Substitutions in a minibinder against an archaeal (2Fe-2S)-binding protein

The target was an archaeal (2Fe-2S)-binding protein, possibly a single domain of it, and the binder was a helical protein of 75 residues.

Target sequence: MIEVHFLNDKKTVKAKEGDSIEALAREVDSSLPFGCRNGLCGTCLVTVEEGEENLSPIAPHESRTLATCGSKEKQRLACQCRIQKGMVKIKWG

Starting binder: SRLRKRRNLRRFAKNLRNMVKVLKSMGFSKEEAKRMSRRIIRDFFRTNGISPEEFREEFERLLREMERIVDELYQ

A model of the two together, with the target as the first chain:
């Protein structure tokens, strides 16, 4: 069973391998904000509290934006993430 | 809701400088960065259901701040 936990909303959604985090957020009407949706603006920055290994790898363009934003360990741009397996817990703000 | 829109606006505004830094790092010219930033701001409003007419002052402030940041970083 694949799941995403949107911690700020206290919402959980069942997912399939490769599902976009943004699409899942929209499905449950999450308060997670999105902006450019291309990994440029940082609006969708999340902290992965658990299950970082279950998300799609960080592509070079996402890594560049994360570095520019001074991101901390375990942070991702949600608009660039797909869940591949298991469970993930994310928070923002 | 209007509260969610204002929260999202504040979050976007806090990231504006970093967004411009990203565009510069990608090799965009000063004018390209301004053009792309304006498009990204409009897309943010649309994606979050925020009317530029209803939030006119916030929209224009974001544009002015973006212009200032671009001018500063590209000096």
């Amino acid at each position: 069973m694949i799941e995403v936990h949107f911690l700020n909303d206290k919402k959980t959604v069942k997912a399939k391998e490769g599902d976009s985090i943004e699409a899942l957020a929209r499905e449950v009407d999450s308060s997670l904000p999105f902006g450019c949706r291309n990994g440029l603006c940082g609006t969708c920055l999340v902290t992965v509290e658990e299950g970082e290994e279950n998300l799609s790898p960080i592509a070079p363009h996402e890594s560049r934006t994360l570095a520019t934003c001074g991101s901390k360990e375990k942070q991702r741009l949600a608009c660039q993430c797909r869940i591949q397996k298991g469970m993930v817990k994310i928070k923002w703000g | 809701s209007r509260l969610r829109k204002r929260r999202n606006l504040r979050r976007f505004a806090k990231n504006l400088r970093n967004m411009v830094k990203v565009l510069k790092s990608m090799g965009f010219s000063k004018e390209e960065a301004k053009r792309m930033s304006r498009r990204i701001i409009r897309d943010f409003f649309r994606t979050n259901g925020i009317s530029p007419e209803e939030f006119r002052e916030e929209f224009e402030r974001l544009l002015r701040e973006m212009e200032r940041i671009v001018d500063e970083l590209y000096q």

The target's site comprised a loop region from Asp29 to Thr43, together with the helical residues Arg26, Arg64, Thr65, Thr68 and Cys69. All structures and outcomes below were computed, and none was tested experimentally. Each trial altered the current lead, the best binder up to that point, initially the starting design.

1. Methionine 26, which lay against target Leu40 from the binder's first helix, was changed to aspartate. The binder was predicted to hold the target more loosely than the current lead did. No reliable pose emerged, but a short, charged side chain probably made a poor partner for leucine.

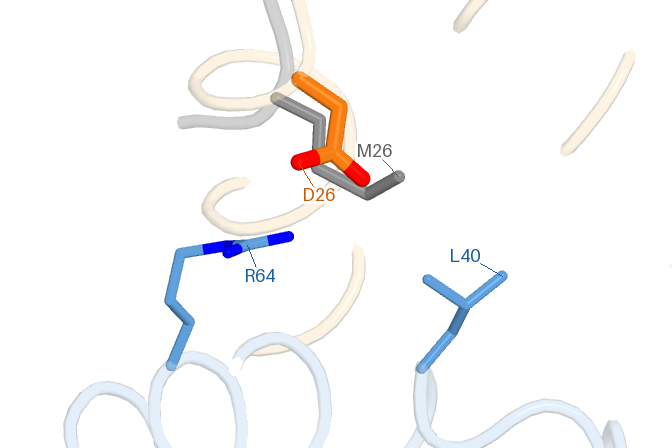
Methionine 26 to aspartate near target Leu40 and Arg64, with the old side chain gray, the new one orange and target residues blue. Here and below, any dashes link polar atoms that lie close in one sampled model; a bond that most other predictions lack is treated as absent in the text.

2. Phenylalanine 12, in the first helix and resting on target Cys41, was changed to serine. Predicted affinity decreased sharply relative to the current lead. The binder could not be placed with confidence; serine presumably lacked the nonpolar surface to cover the cysteine.

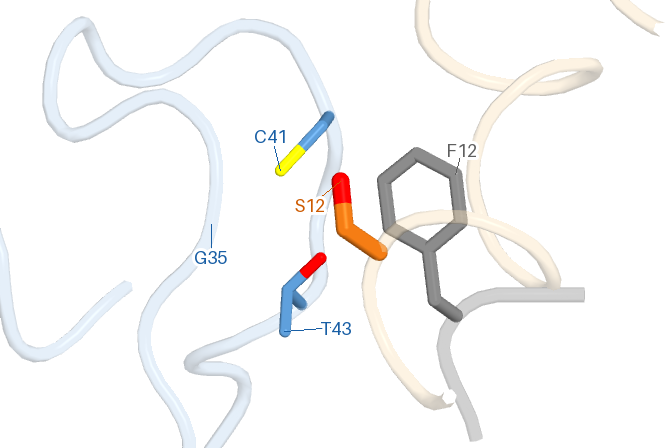
Phenylalanine 12 to serine, with target Gly35, Cys41 and Thr43.

3. This trial combined phenylalanine 12 to tyrosine, lysine 21 to serine and isoleucine 40 to leucine. The original residues touched target Cys41, Thr68 and Cys36, respectively. Together the substitutions greatly lowered predicted affinity. The pose was uncertain, and no single change could be blamed.

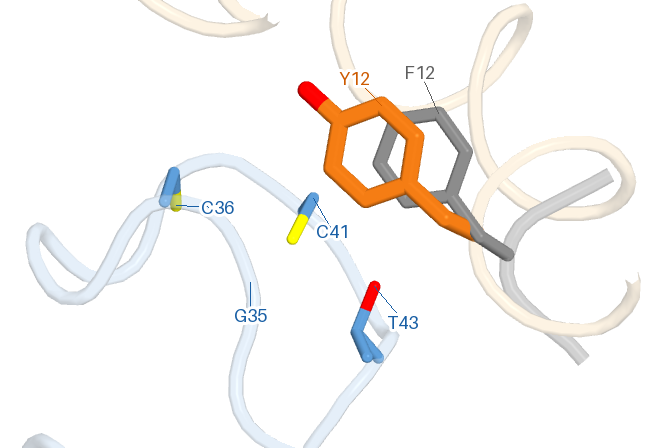
Phenylalanine 12 to tyrosine, with target Gly35, Cys36, Cys41 and Thr43.

4. Phenylalanine 12, the partner of target Cys41, was changed to glutamine. The modelled hold was much looser than the current lead's, with no dependable pose. Every replacement tried here introduced a polar group, suggesting that this patch preferred a wholly nonpolar side chain.

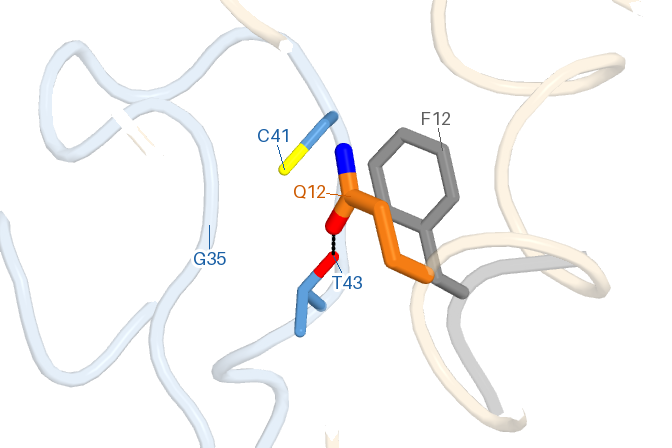
Phenylalanine 12 to glutamine, with target Gly35, Cys41 and Thr43.

5. Asparagine 15 to histidine, leucine 23 to methionine and isoleucine 40 to valine were introduced together. The asparagine had met target Gly42, the leucine had grazed target Leu40, and the isoleucine had rested on target Cys36. Predicted affinity decreased. No trustworthy pose was obtained, and the individual effects could not be separated.

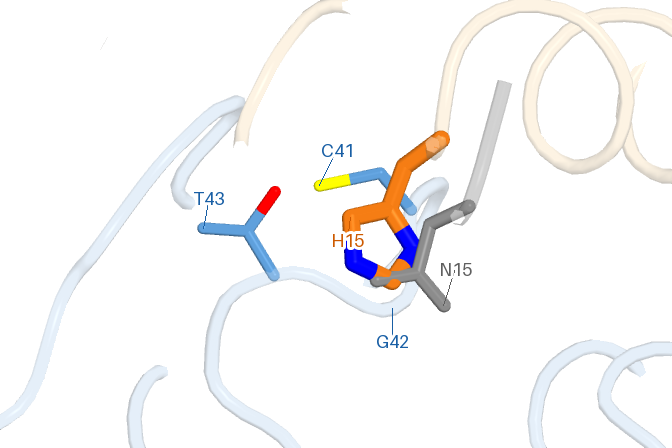
Asparagine 15 to histidine, with target Cys41, Gly42 and Thr43.

6. Arginine 4, early in the first helix, formed a salt bridge with target Asp29 and lay against target Ser31. Changing it to serine lowered predicted affinity below the current lead's. The binder's placement was unresolved, though loss of the charge pair was a plausible cause.

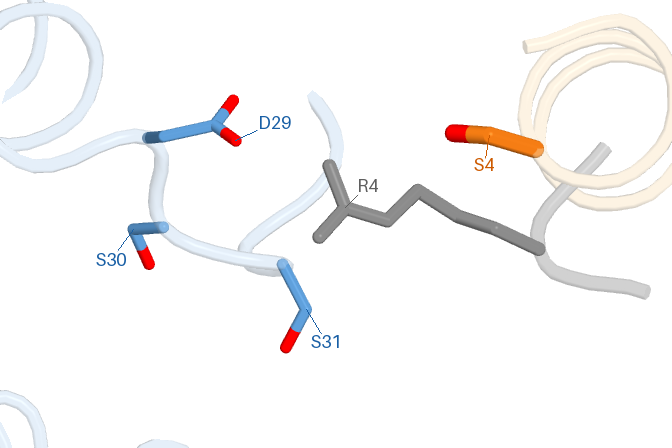
Arginine 4 to serine, with target Asp29, Ser30 and Ser31.

7. The same arginine 4, paired with target Asp29, was changed to lysine. The binder was expected to hold more loosely than the current lead, and its pose was again uncertain. Positive charge alone appeared insufficient; arginine's reach and branched hydrogen-bonding group may also have mattered.

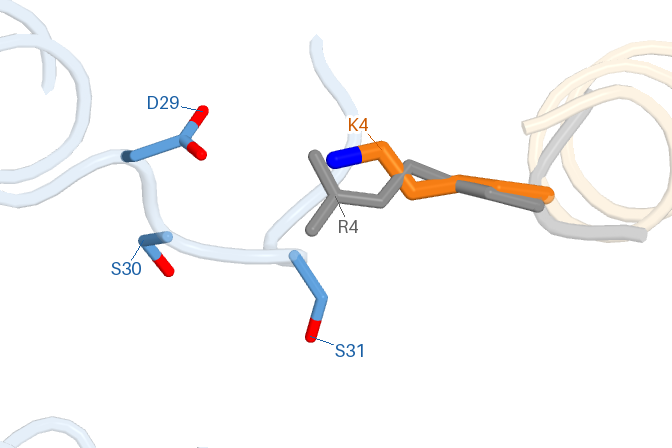
Arginine 4 to lysine, with target Asp29, Ser30 and Ser31.

8. Valine 22, a first-helix residue seated against target Leu40, Thr65 and Thr68, was changed to alanine. Computed affinity decreased steeply. No convincing pose was found, but alanine was probably too small to fill the space between the target's loop and helix.

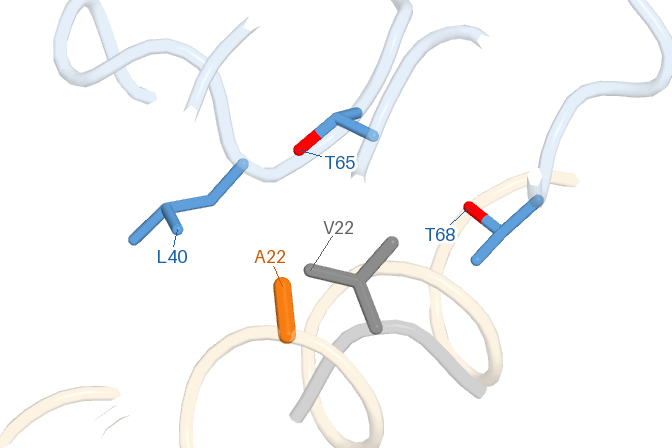
Valine 22 to alanine, with target Leu40, Thr65 and Thr68.

9. Phenylalanine 28, in a binder loop without lasting target contact, was changed to leucine. This raised predicted affinity, and the variant became the current lead. The leucine also stayed clear of the target, so the effect was presumably indirect. Binder Ile40 reached target Leu40 while binder Val22 left it, and binder Thr47 hydrogen-bonded to the backbone of target Gly35. Binder Arg46 also no longer sat near the like-charged target Arg37.

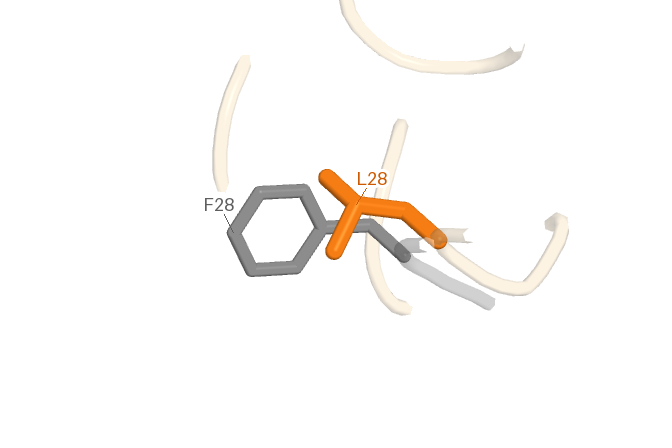
Phenylalanine 28 to leucine, with no target residue near enough to be drawn.

10. Arginine 11, in the first helix, was changed to histidine. It had lain against target Pro33 and Thr43 and hydrogen-bonded to the target backbone at Thr43 and Leu45. The predicted hold was far looser than the current lead's. Histidine only brushed target Gly93, binder Thr47 lost its backbone bond, and binder Arg46 again approached target Arg37. In this pose, the shorter side chain apparently could not replace arginine's contacts.

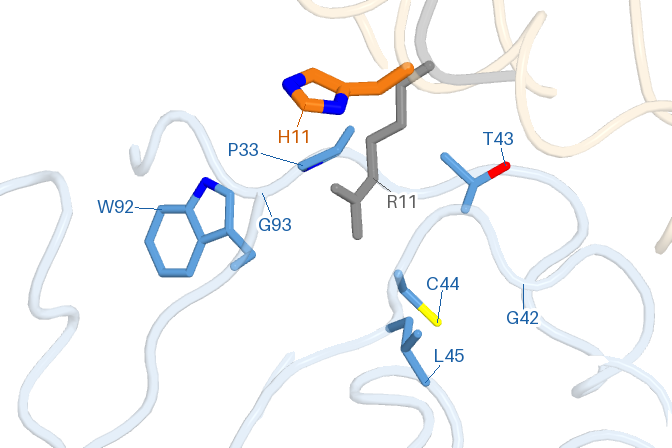
Arginine 11 to histidine, with target residues including Pro33, Thr43, Leu45 and Gly93.

11. Phenylalanine 59, in the third helix and without persistent target contact, was changed to valine. Predicted affinity decreased. The valine likewise stayed off the target, but binder Thr47 lost its bond to target Gly35. Altered packing within the binder may have been responsible.

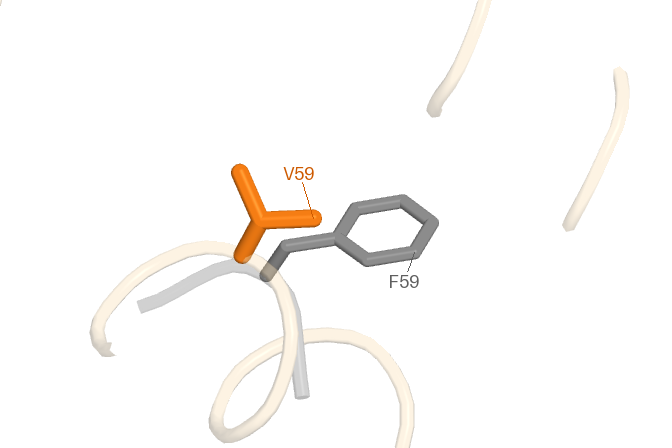
Phenylalanine 59 to valine, with no target residue within drawing range.

12. Asparagine 15, in the first helix, only skimmed target Cys41, Gly42 and Thr43. Changing it to histidine, this time alone, greatly lowered predicted affinity. The ring bonded to the backbone of target Gly42 and pressed against that residue and Thr43. However, binder Phe12 left target Cys41 and binder Ile40 left target Leu40, suggesting that the added bulk disturbed neighbouring contacts.

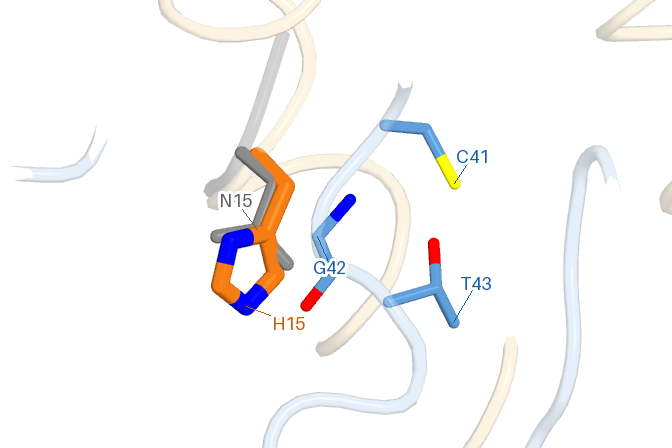
Asparagine 15 to histidine, with target Cys41, Gly42 and Thr43.

13. Asparagine 48, in the second helix and hydrogen-bonded to the backbone of target Phe34, was changed to aspartate. The binder was predicted to hold much more tightly and became the current lead. The pose shifted, and the aspartate formed a salt bridge with target Arg26. Binder Phe12 gained target Gly35 and Cys36, and binder Asn15 settled on target Cys41, while binder Arg11 lost its backbone bonds. Charge pairing and the new packing probably both contributed.

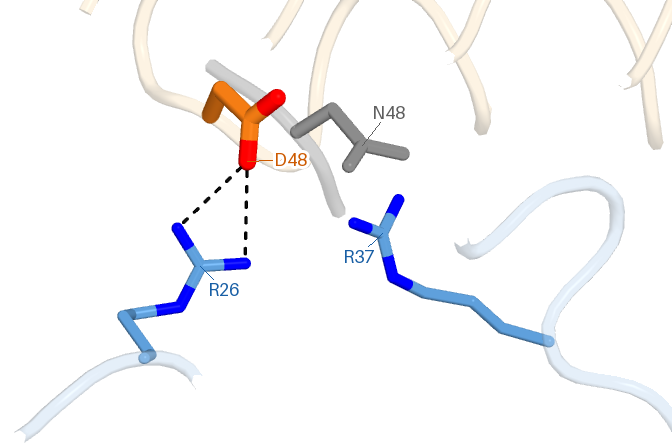
Asparagine 48 to aspartate, with target Arg26 and Arg37 and the old binder laid onto the new pose.

14. Asparagine 15, now against target Cys41 and hydrogen-bonded to target Thr43, was changed to isoleucine. Computed affinity decreased markedly, and no reliable pose remained. Isoleucine could not supply that hydrogen bond and, like histidine, may have been too bulky.

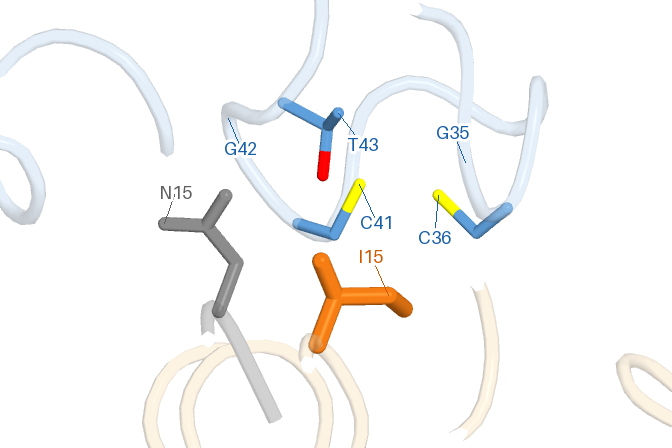
Asparagine 15 to isoleucine, with target residues including Cys41, Gly42 and Thr43.

15. Asparagine 18, in the first helix, hydrogen-bonded to the backbone of target Cys41. Changing it to glutamate lowered predicted affinity. The glutamate made only glancing contact with target Cys41, Thr68 and Cys69, although binder Val22 regained target Leu40. A carboxylate probably suited this uncharged patch poorly, losing the bond without adding much packing.

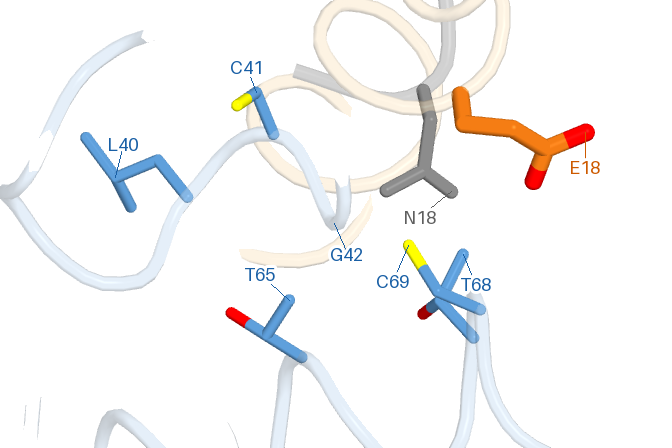
Asparagine 18 to glutamate, with target residues including Cys41, Thr68 and Cys69.

16. Arginine 4, still salt-bridged to target Asp29, was changed to leucine. The modelled hold was looser than the current lead's. Leucine scarcely reached target Asp29, Ser30 and Ser31, consistent with this polar edge preferring a long, charged partner.

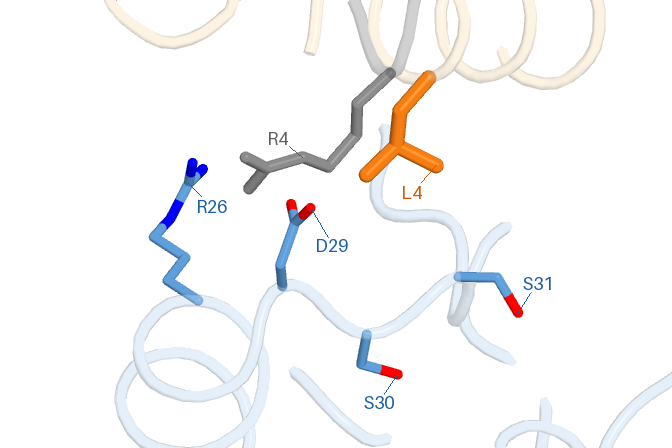
Arginine 4 to leucine, with target Arg26, Asp29, Ser30 and Ser31.

17. Methionine 19, lying against target Leu40 and Cys41 from the first helix, was changed to tryptophan. Predicted affinity decreased substantially, and the binder's position became uncertain. The rigid double ring probably could not fit where a slender, flexible chain had.

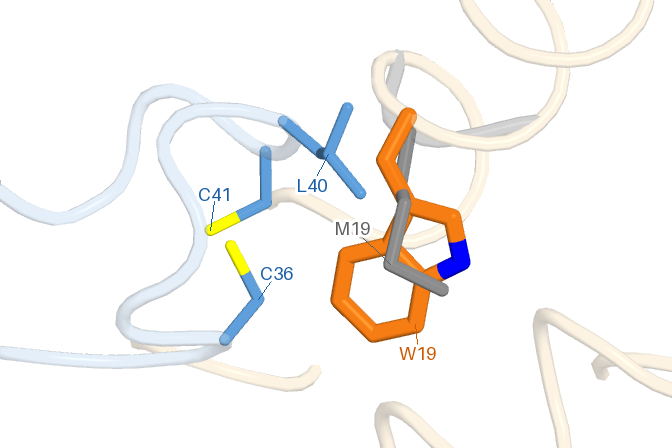
Methionine 19 to tryptophan, with target Cys36, Leu40 and Cys41 and the variant laid onto the earlier pose.

18. This trial combined arginine 11 to histidine, asparagine 18 to methionine and glutamate 60 to proline. The arginine had rested on target Pro33, the asparagine had bonded to the backbone of target Cys41, and the third-helix glutamate had no stable target contact. The combination raised predicted affinity and became the current lead. Histidine kept the Pro33 contact, methionine covered target Cys41, Thr68 and Cys69, and proline stayed off the target. Binder Val22 regained target Leu40, while binder Asp48 lost its bridge to target Arg26. The added nonpolar packing may have helped, but no substitution could be credited alone. Histidine was perhaps tolerated here, unlike in trial 10, because arginine's backbone bonds had already gone.

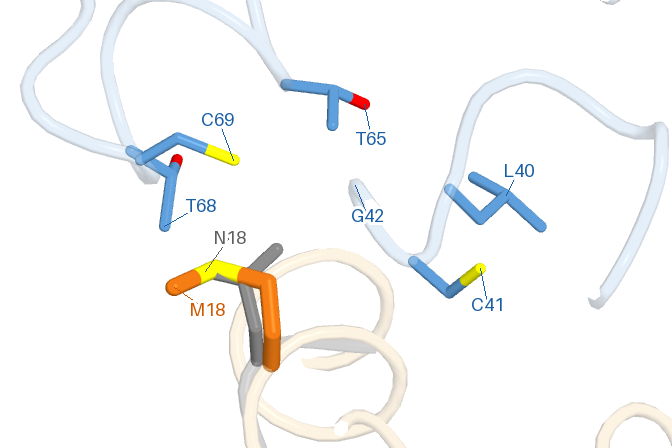
Asparagine 18 to methionine, with target residues including Cys41, Thr68 and Cys69.

19. Histidine 11 to tryptophan, methionine 19 to valine and phenylalanine 44 to glutamate were introduced together. The original residues touched, in order, target Pro33, target Leu40 and Cys41, and target Gly35. The predicted hold was far looser than the current lead's, and no credible pose resulted. Added bulk, reduced reach or a buried charge could each have contributed.

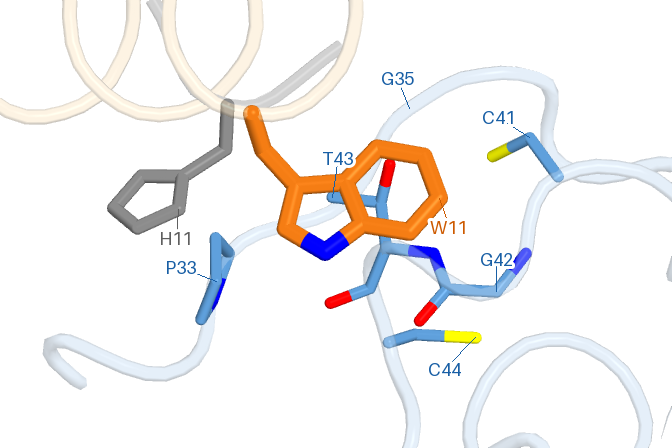
Histidine 11 to tryptophan, with target residues including Pro33, Gly42 and Thr43 and the variant laid onto the earlier pose.

The best design overall came from trial 18 and carried histidine 11, methionine 18, leucine 28, aspartate 48 and proline 60. Its interface was modelled with confidence, and its predicted binding was much stronger than the starting design's.

Final binder: SRLRKRRNLRHFAKNLRMMVKVLKSMGLSKEEAKRMSRRIIRDFFRTDGISPEEFREEFPRLLREMERIVDELYQ

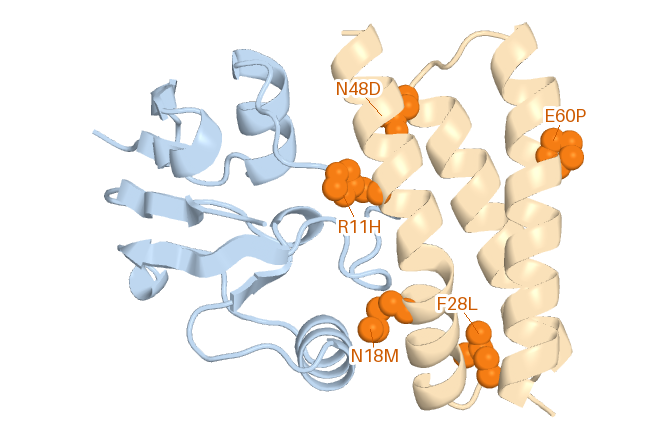
The final complex, with the target pale blue, the binder pale orange and side chains that differ from the start as orange spheres.

For this target, the predictions favored closely fitting nonpolar side chains over the loop and adjacent helix. Binder Phe12 covered target Gly35, Cys36 and Cys41, binder Met19 covered target Leu40 and Cys41, and binder Val22 sat against target Leu40, Thr65 and Thr68. Binder Met18, Leu23, Met26, Ile40 and Phe44 extended this surface, although only position 26 was shown individually to prefer its residue among the variants that gained no other change, and methionine 18 arrived as part of a group.

The favored polar partners were a compact asparagine at binder position 15 for target Thr43, arginine at position 4 for target Asp29, and aspartate at position 48, which paired first with target Arg26 and finally with target Arg37. The preference at position 11 appeared to depend on the pose, and positions 28 and 59 mattered without steady target contact. The predictions argued against polar groups at binder position 12, acidic residues at 18 or 26, added bulk at 15 or 19, a smaller side chain at 22, and replacing arginine 4, even with lysine.